The binder covered a surface of a GUN4-like domain-containing protein from Galdieria that combined exposed aromatic and aliphatic side chains with charged loops. The target sequence may represent one domain of that protein. All structures and binding effects described here were computed predictions, and none was measured.

Target sequence: MPISEKHINFSSVNLIQIEDLLSKQDFKAANELTYIYLLNLRKPSFNKRYWLYFTDIKILPSDKLICLDCLWNKYSDNRFGFSIQKKIWLKNSKNWNLFFQNIGWKNNNKLCRYPDEFIWNLNAPLGHLPLLNQIRGTQILKMLFEHEAFS

Starting sequence of the 85-residue minibinder: QILTDDDIFKLQERFDKFMYNIRKRFERLMEEFKKRSGGSPESKKIIERFQQIFEEIMDKLGELFFKFFMRLFEEVREEEKEEKQ

The predicted pose of the binder on its target:
């Protein structure tokens, strides 16, 4: 998980802040803001939870997800973004183990540990970023890839 | 090595499916209550209260399972370090 529960600031994170970090190739910081941005897109004002639950995904606005994905595509030479991850997932017949291996979330049959075992630059495998919580299981990713934003 | 990352990952997938099934059953129950009540303003307030309580319970359960799985992943990593020594 990229965020500590003790220090979650639910203040507004906007796409301009994420774009600025991506333009500087600060992919680790951009990844952290991406996760906070998604948390803030859930139901307004009610949720004190510091992590995304798989049921949160369906209600996320499609236009915001598309814009976020476009930023990751643009500043990574089309190497990163949820749409790129979905394409790889589909190319591997929706096989989660092959998907994780191909995007570099699993190396030597072991899941990578945040943050040091991930690659925060363009040398990373295709689809390596952003990290949407591979540790919380595959159902959140399935809901994301099947979201209408990426149809 | 007794426990692997793959073992923990498979348990998480089963937990996610379990949580999804509980939520779907709760949603169905709330729809049945809504139909029986005819959609009155009072019944809508009661349903909203139940939904809020349900969400609070599900959030706490998800947090407990997450902490449990994170501990397991840490233990696997520690075993791997000891084997390399």

Two binder helices formed the starting interface. On the first, F9 lay against target F100, L111 and T138, while M19, Y20 and R23 covered target Y53, F54 and T55. On the second, F66 met target R136, and M70 and F73 met target I135. Salt bridges joined binder D5, D6, D59, R77 and E80 to target R113, K106, R49, E117 and K110, respectively. Each candidate was made by editing the incumbent, the best design up to that point, and was compared with it. Edited positions always refer to the binder.

The first candidate combined V to I at position 76 with R to M at position 77. It seemed, in the prediction, to bind less strongly than the incumbent. On the second helix, V76 had only grazed target R113, whereas R77 had rested against that like-charged residue and paired with target E117. Methionine could not keep the salt bridge, a possible cost, but no reliable pose showed the new contacts.

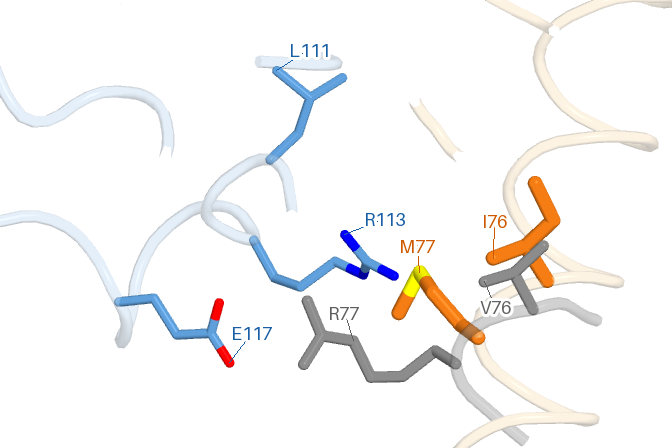
R to M at position 77 and V to I at position 76 near target L111, R113 and E117, with old side chains gray, new ones orange and target residues blue. Dashes in these pictures mark polar contacts in a single prediction; a bond that most other predictions lack is treated as absent in the text.

Y to R at position 20 with R to P at position 77 rendered the modelled binder less sticky toward the target. Its placement was uncertain. The edits removed an aromatic partner of target F54 and the bridge to E117, and proline may also have distorted the second helix.

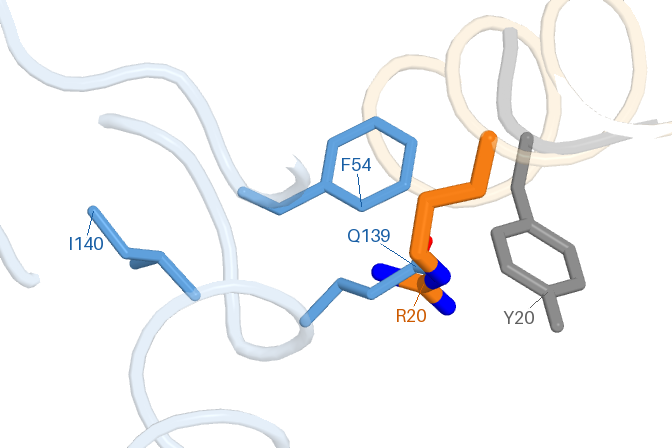
Y to R at position 20, overlaid on the earlier pose, with target F54, Q139 and I140.

Relative to the incumbent, D to S at position 5, F to S at position 9, Q to K at position 12 and F to L at position 66 weakened the predicted association. No dependable pose emerged. Serines could replace neither the charge that D5 offered target R113 nor the ring that F9 set against F100 and L111. Also at risk were the hydrogen bond from Q12 to the target I135 backbone and the packing of F66 on R136.

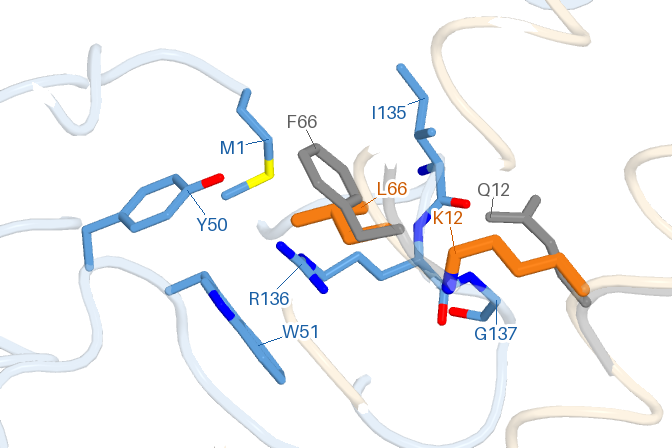
F to L at position 66 and Q to K at position 12, overlaid on the earlier pose, near target W51, I135 and R136.

The next candidate carried D to Q at position 6, F to L at position 15, M to E at position 19 and Y to H at position 20. Set against the incumbent, its computed binding was inferior. D6 had paired with target K106, M19 had touched Y53 and F54, and Y20 had touched F54, while F15 had no stable contact. Without a trustworthy pose, the loss could not be assigned among these first-helix edits.

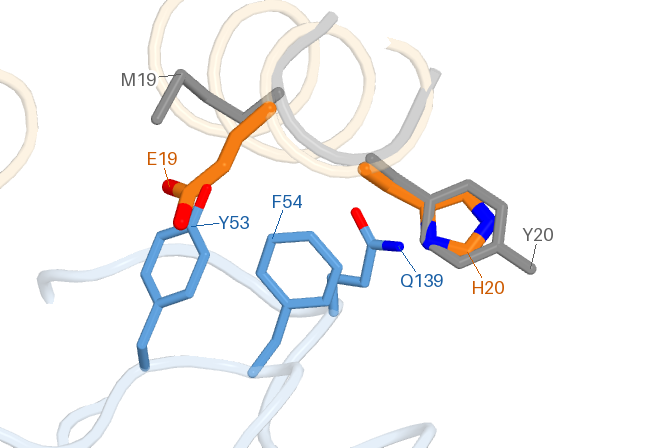
M to E at position 19 and Y to H at position 20, overlaid on the earlier pose, with target Y53, F54 and Q139.

For D to V at position 5 with E to K at position 13, the predicted verdict was an impaired binder. Its position on the target was unresolved. D5 had hydrogen-bonded to the target L111 backbone and paired with R113, polar roles that a valine side chain cannot fill. E13 had only brushed target T138, but its charge reversal may have contributed.

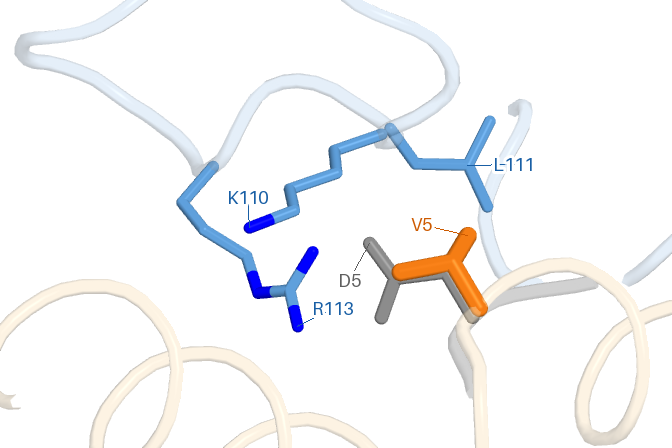
D to V at position 5, overlaid on the earlier pose, with target K110, L111 and R113.

The binder bearing K to L at position 17 and E to I at position 63 was predicted to engage the target less tightly than the incumbent. K17 had made no lasting contact, and E63 had sat near the like charge of target E5. Removing that apparent repulsion might have been expected to help, so the old contacts did not explain the result, and no new pose was established.

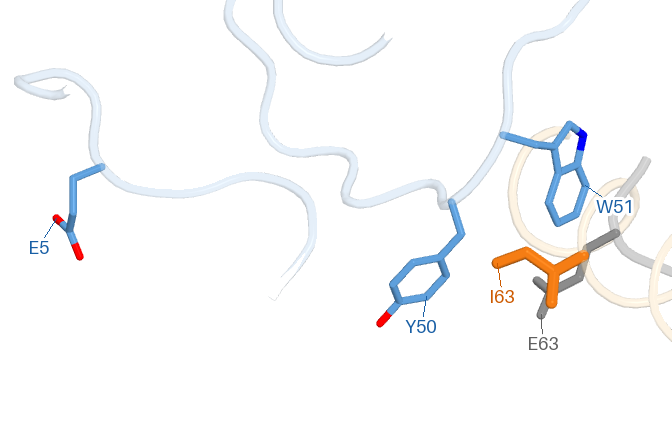
E to I at position 63, with target E5, Y50 and W51.

A candidate with D to N at position 16, D to Y at position 59, R to H at position 77 and E to I at position 80 appeared in the model to bind less strongly. It had no well-defined pose. D16 had rested on target Q139, and the other three residues had bridged to target R49, E117 and K110. Giving up those charge pairs together was a plausible cause.

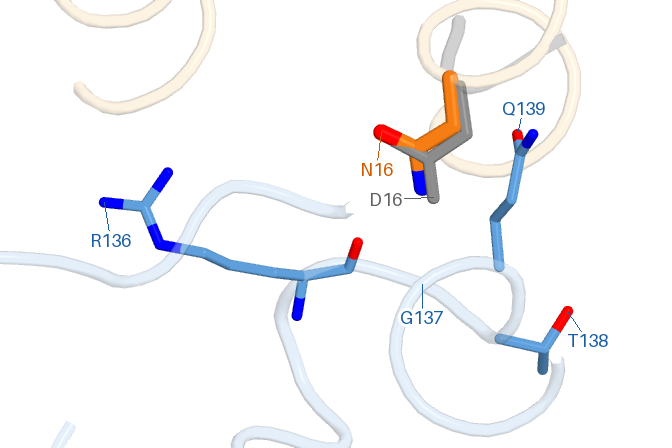
D to N at position 16, overlaid on the earlier pose, with target R136, G137, T138 and Q139.

E to K at position 13 with F to Q at position 66 made the binder less sticky in the prediction. Glutamine withdrew the flat ring that had lain against target R136, and lysine brought a positive charge near T138. Either could have mattered, and the complex was too uncertain to tell.

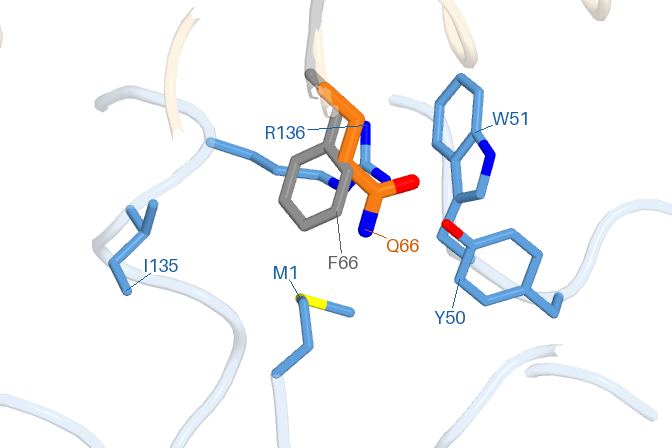
F to Q at position 66, overlaid on the earlier pose, near target W51, I135 and R136.

K to F at position 17 with E to I at position 63 weakened the computed association relative to the incumbent. Again no credible pose resulted. Both candidates with isoleucine near target E5 had now lost, suggesting some value in E63, although both had also made the noncontacting position 17 hydrophobic.

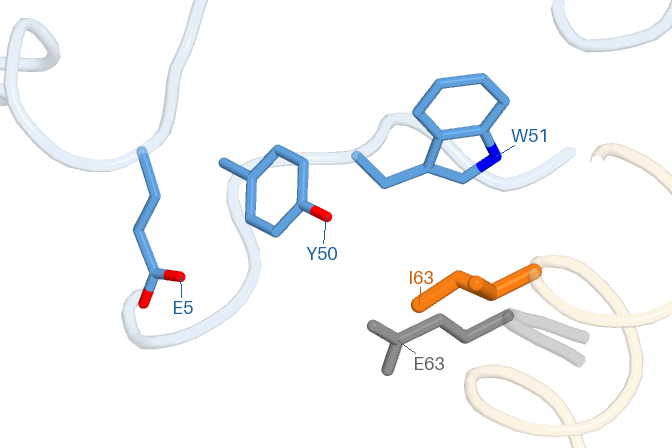
E to I at position 63, beside target E5, Y50 and W51.

When D to Q at position 5, F to Y at position 9, R to H at position 23 and E to Q at position 80 were tested together, predicted binding proved inferior. The pose was indeterminate. The glutamines removed charges paired with target R113 and K110, tyrosine added a hydroxyl near nonpolar F100 and L111, and histidine shortened the side chain lying along Y53 and T55. None was isolated as the cause.

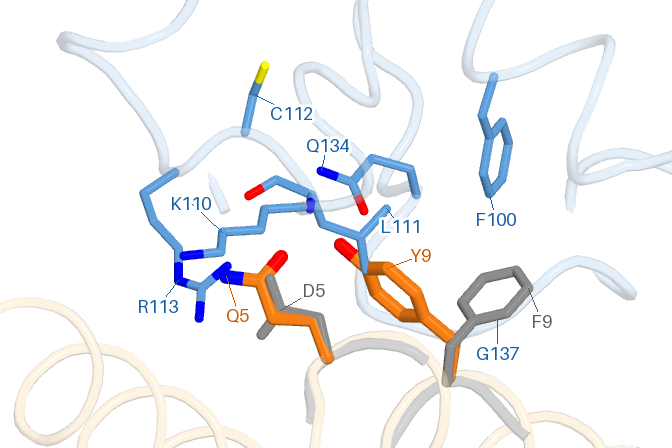
F to Y at position 9 and D to Q at position 5, overlaid on the earlier pose, near target F100, L111 and R113.

For Q to N at position 12, Y to H at position 20, E to V at position 55 and E to D at position 56, the computed verdict was an improved binder. The shorter N12 kept the hydrogen bond to the target I135 backbone and added packing against R136. H20 still met target F54. V55 reached target F46, a nonpolar contact that the glutamate had lacked, while position 56 stayed out of steady contact. The added packing may have explained the gain, but no edit could be credited alone. All four entered the new incumbent.

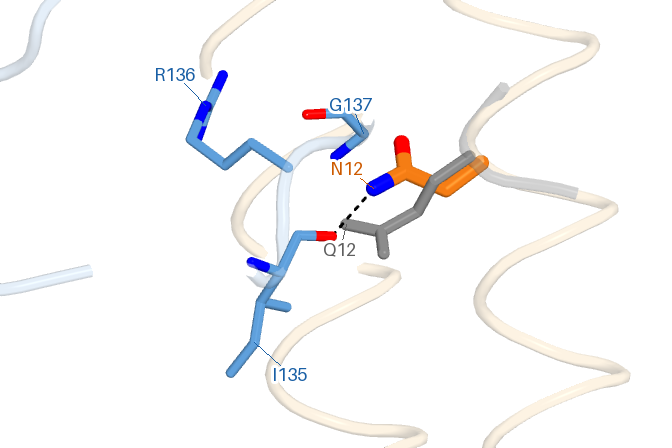
Q to N at position 12, with target I135, R136 and G137.

The binder bearing D to R at position 5 and D to E at position 56 was modelled as engaging the target far less tightly than this incumbent. No reliable pose was obtained. Because position 56 had shown no steady contact with either acid, the likelier cause was replacing the acidic partner of target R113 with a like charge.

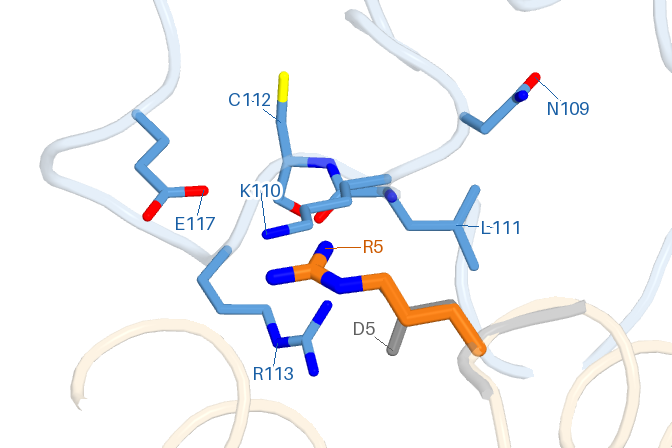
D to R at position 5, overlaid on the earlier pose, near target K110, L111 and R113.

With D to T at position 6, N to D at position 12, E to F at position 13 and R to Q at position 77, the binder seemed by computation to bind far less strongly. It lacked a settled placement. The edits removed charges paired with target K106 and E117, and the amide at the I135 backbone. Phenylalanine also could not reproduce the hydrogen bonds that E13 made in this incumbent to the backbone and side chain of target T138.

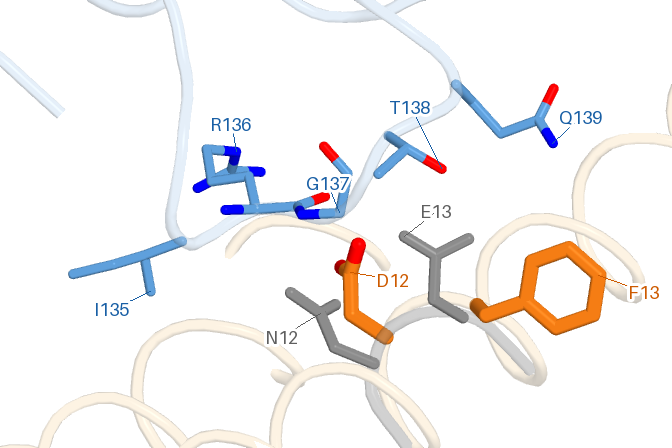
N to D at position 12 and E to F at position 13, overlaid on the earlier pose, near target I135, R136 and T138.

D to E at position 6, G to N at position 62, F to Q at position 73 and E to R at position 80 together left the predicted binder far less sticky. D6 had paired with target K106, and the G62 backbone had hydrogen-bonded to R136. The harsher changes were probably the loss of the F73 ring from target L111, R113 and I135 and the charge reversal facing K110, though no clear pose confirmed this.

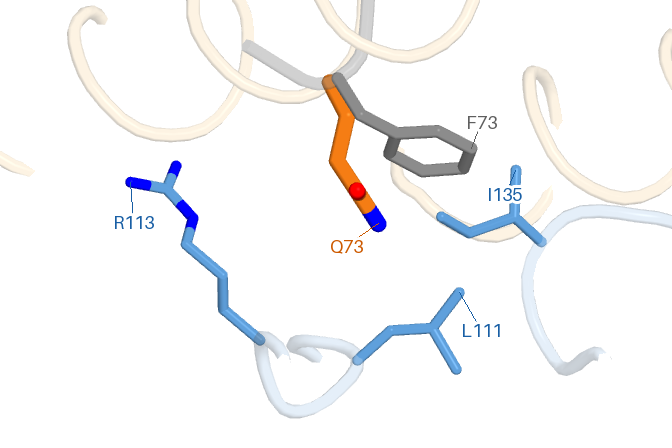
F to Q at position 73, with target L111, R113 and I135.

Relative to the incumbent, E to N at position 13 alone greatly weakened the predicted association. The shorter, neutral asparagine may have failed to maintain the hydrogen bonds to target T138. With no dependable pose, the mechanism remained an inference, but this edit did isolate the importance of E13 in that incumbent.

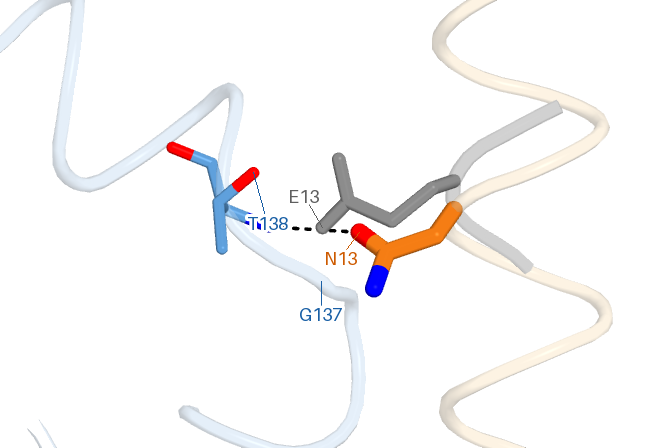
E to N at position 13, with target G137 and T138.

Another candidate combined D to G at position 16, M to I at position 58, F to A at position 66 and F to L at position 73. Its modelled binding was far inferior, and its pose uncertain. M58 had scarcely reached target Y53. The other edits shrank side chains facing target Q139, M1 and R136, and the patch of L111, R113 and I135, which probably left these surfaces poorly covered.

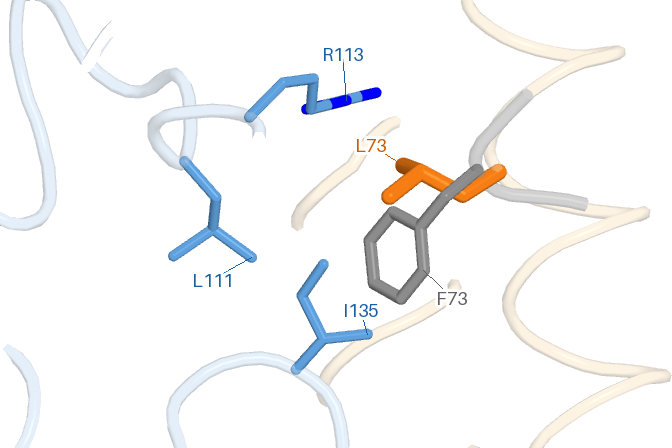
F to L at position 73, overlaid on the earlier pose, with target L111, R113 and I135.

For H to L at position 20 with G to H at position 62, the predicted verdict was an improved binder. L20 retained the contact with target F54, showing that a ring was not required there. Where glycine had offered only a backbone hydrogen bond to target R136, H62 packed against W51 and Y53, plausibly filling unused space. Binder E63 gained a hydrogen bond to target Y50 and a salt bridge to R136, and binder F66 reached I135. Meanwhile, binder N12 and M19 lost their packing on R136 and Y53, respectively. Both edits were carried forward, their contributions unseparated.

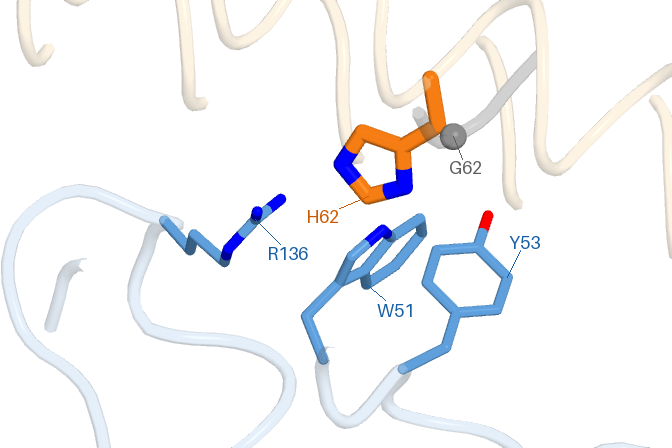
G to H at position 62, with target W51, Y53 and R136.

The binder bearing M to E at position 19 was predicted to engage the target far more tightly than the incumbent, which it replaced. Methionine had by then only skimmed target Y53, whereas glutamate hydrogen-bonded to it, a natural pairing for a carboxylate and a tyrosine hydroxyl. Binder F9 moved from target T138 to W96 and N97, and binder N12 gained packing on I135. Binder M70 left I135, and E13 lost a hydrogen bond to T138, so that bond was evidently dispensable in this arrangement. The same edit had appeared in an earlier losing candidate, where the accompanying edits or the different background may have masked its benefit.

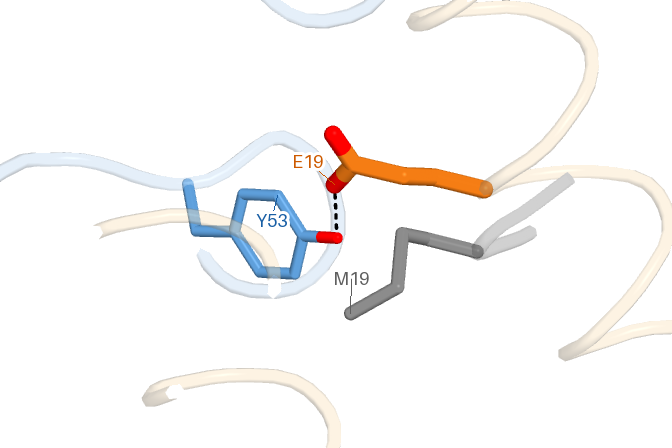
M to E at position 19, with target Y53.

The candidate with Q to M at position 52 seemed, in the model, to bind about as strongly as the incumbent. Neither side chain made steady contact with the target from this second-helix position, consistent with the unchanged result. The edit was not kept.

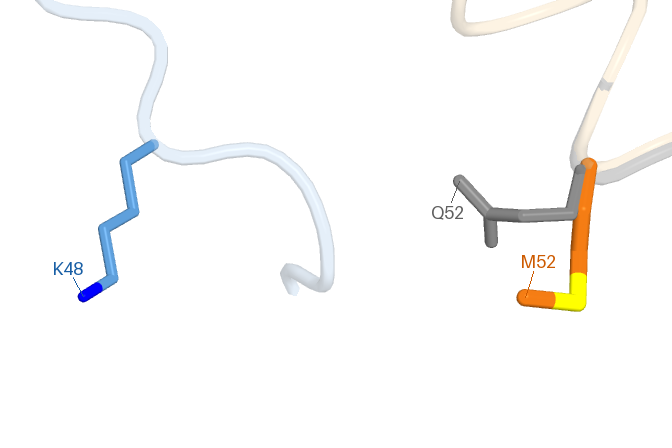
Q to M at position 52, with target K48.

The best design overall carried N12, E19, L20, V55, D56 and H62. It had a confidently modelled interface and was predicted to bind far better than the starting design.

Final sequence: QILTDDDIFKLNERFDKFELNIRKRFERLMEEFKKRSGGSPESKKIIERFQQIFVDIMDKLHELFFKFFMRLFEEVREEEKEEKQ

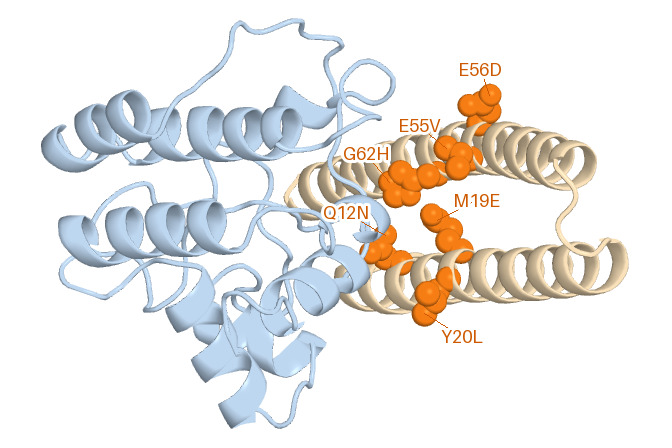
The final complex, with the target pale blue, the binder pale orange and side chains differing from the start as orange spheres.

The predictions favored a binder that covered the target's nonpolar patches with rings and met their edges with matched polar groups. Binder F9 lay on target W96, N97, F100 and L111, while F66, F69 and F73 gathered around target I135. On the target's aromatic loop and the adjoining helix, the preferred arrangement placed histidine at position 62 against W51 and Y53, leucine at 20 against F54, and arginine at 23 along Y53 to T55. Glutamate at 19, hydrogen-bonded to Y53, was the only gain traced to a single edit.

The favored design also used small polar side chains along the target backbone, with N12 at I135 and D16 at T138 and Q139. Acids at binder positions 5, 6, 59, 63 and 80 faced target R113, K106, R49, R136 and K110, and binder R77 faced target E117. The predictions argued against neutralizing or reversing these charges, shrinking the interface phenylalanines or making them polar, and shortening E13 to asparagine, although E13 was no longer a steady contact in the final complex. Apart from that last edit, these cautions rested on combined edits with uncertain poses, and so applied more firmly to the overall pattern than to any one position.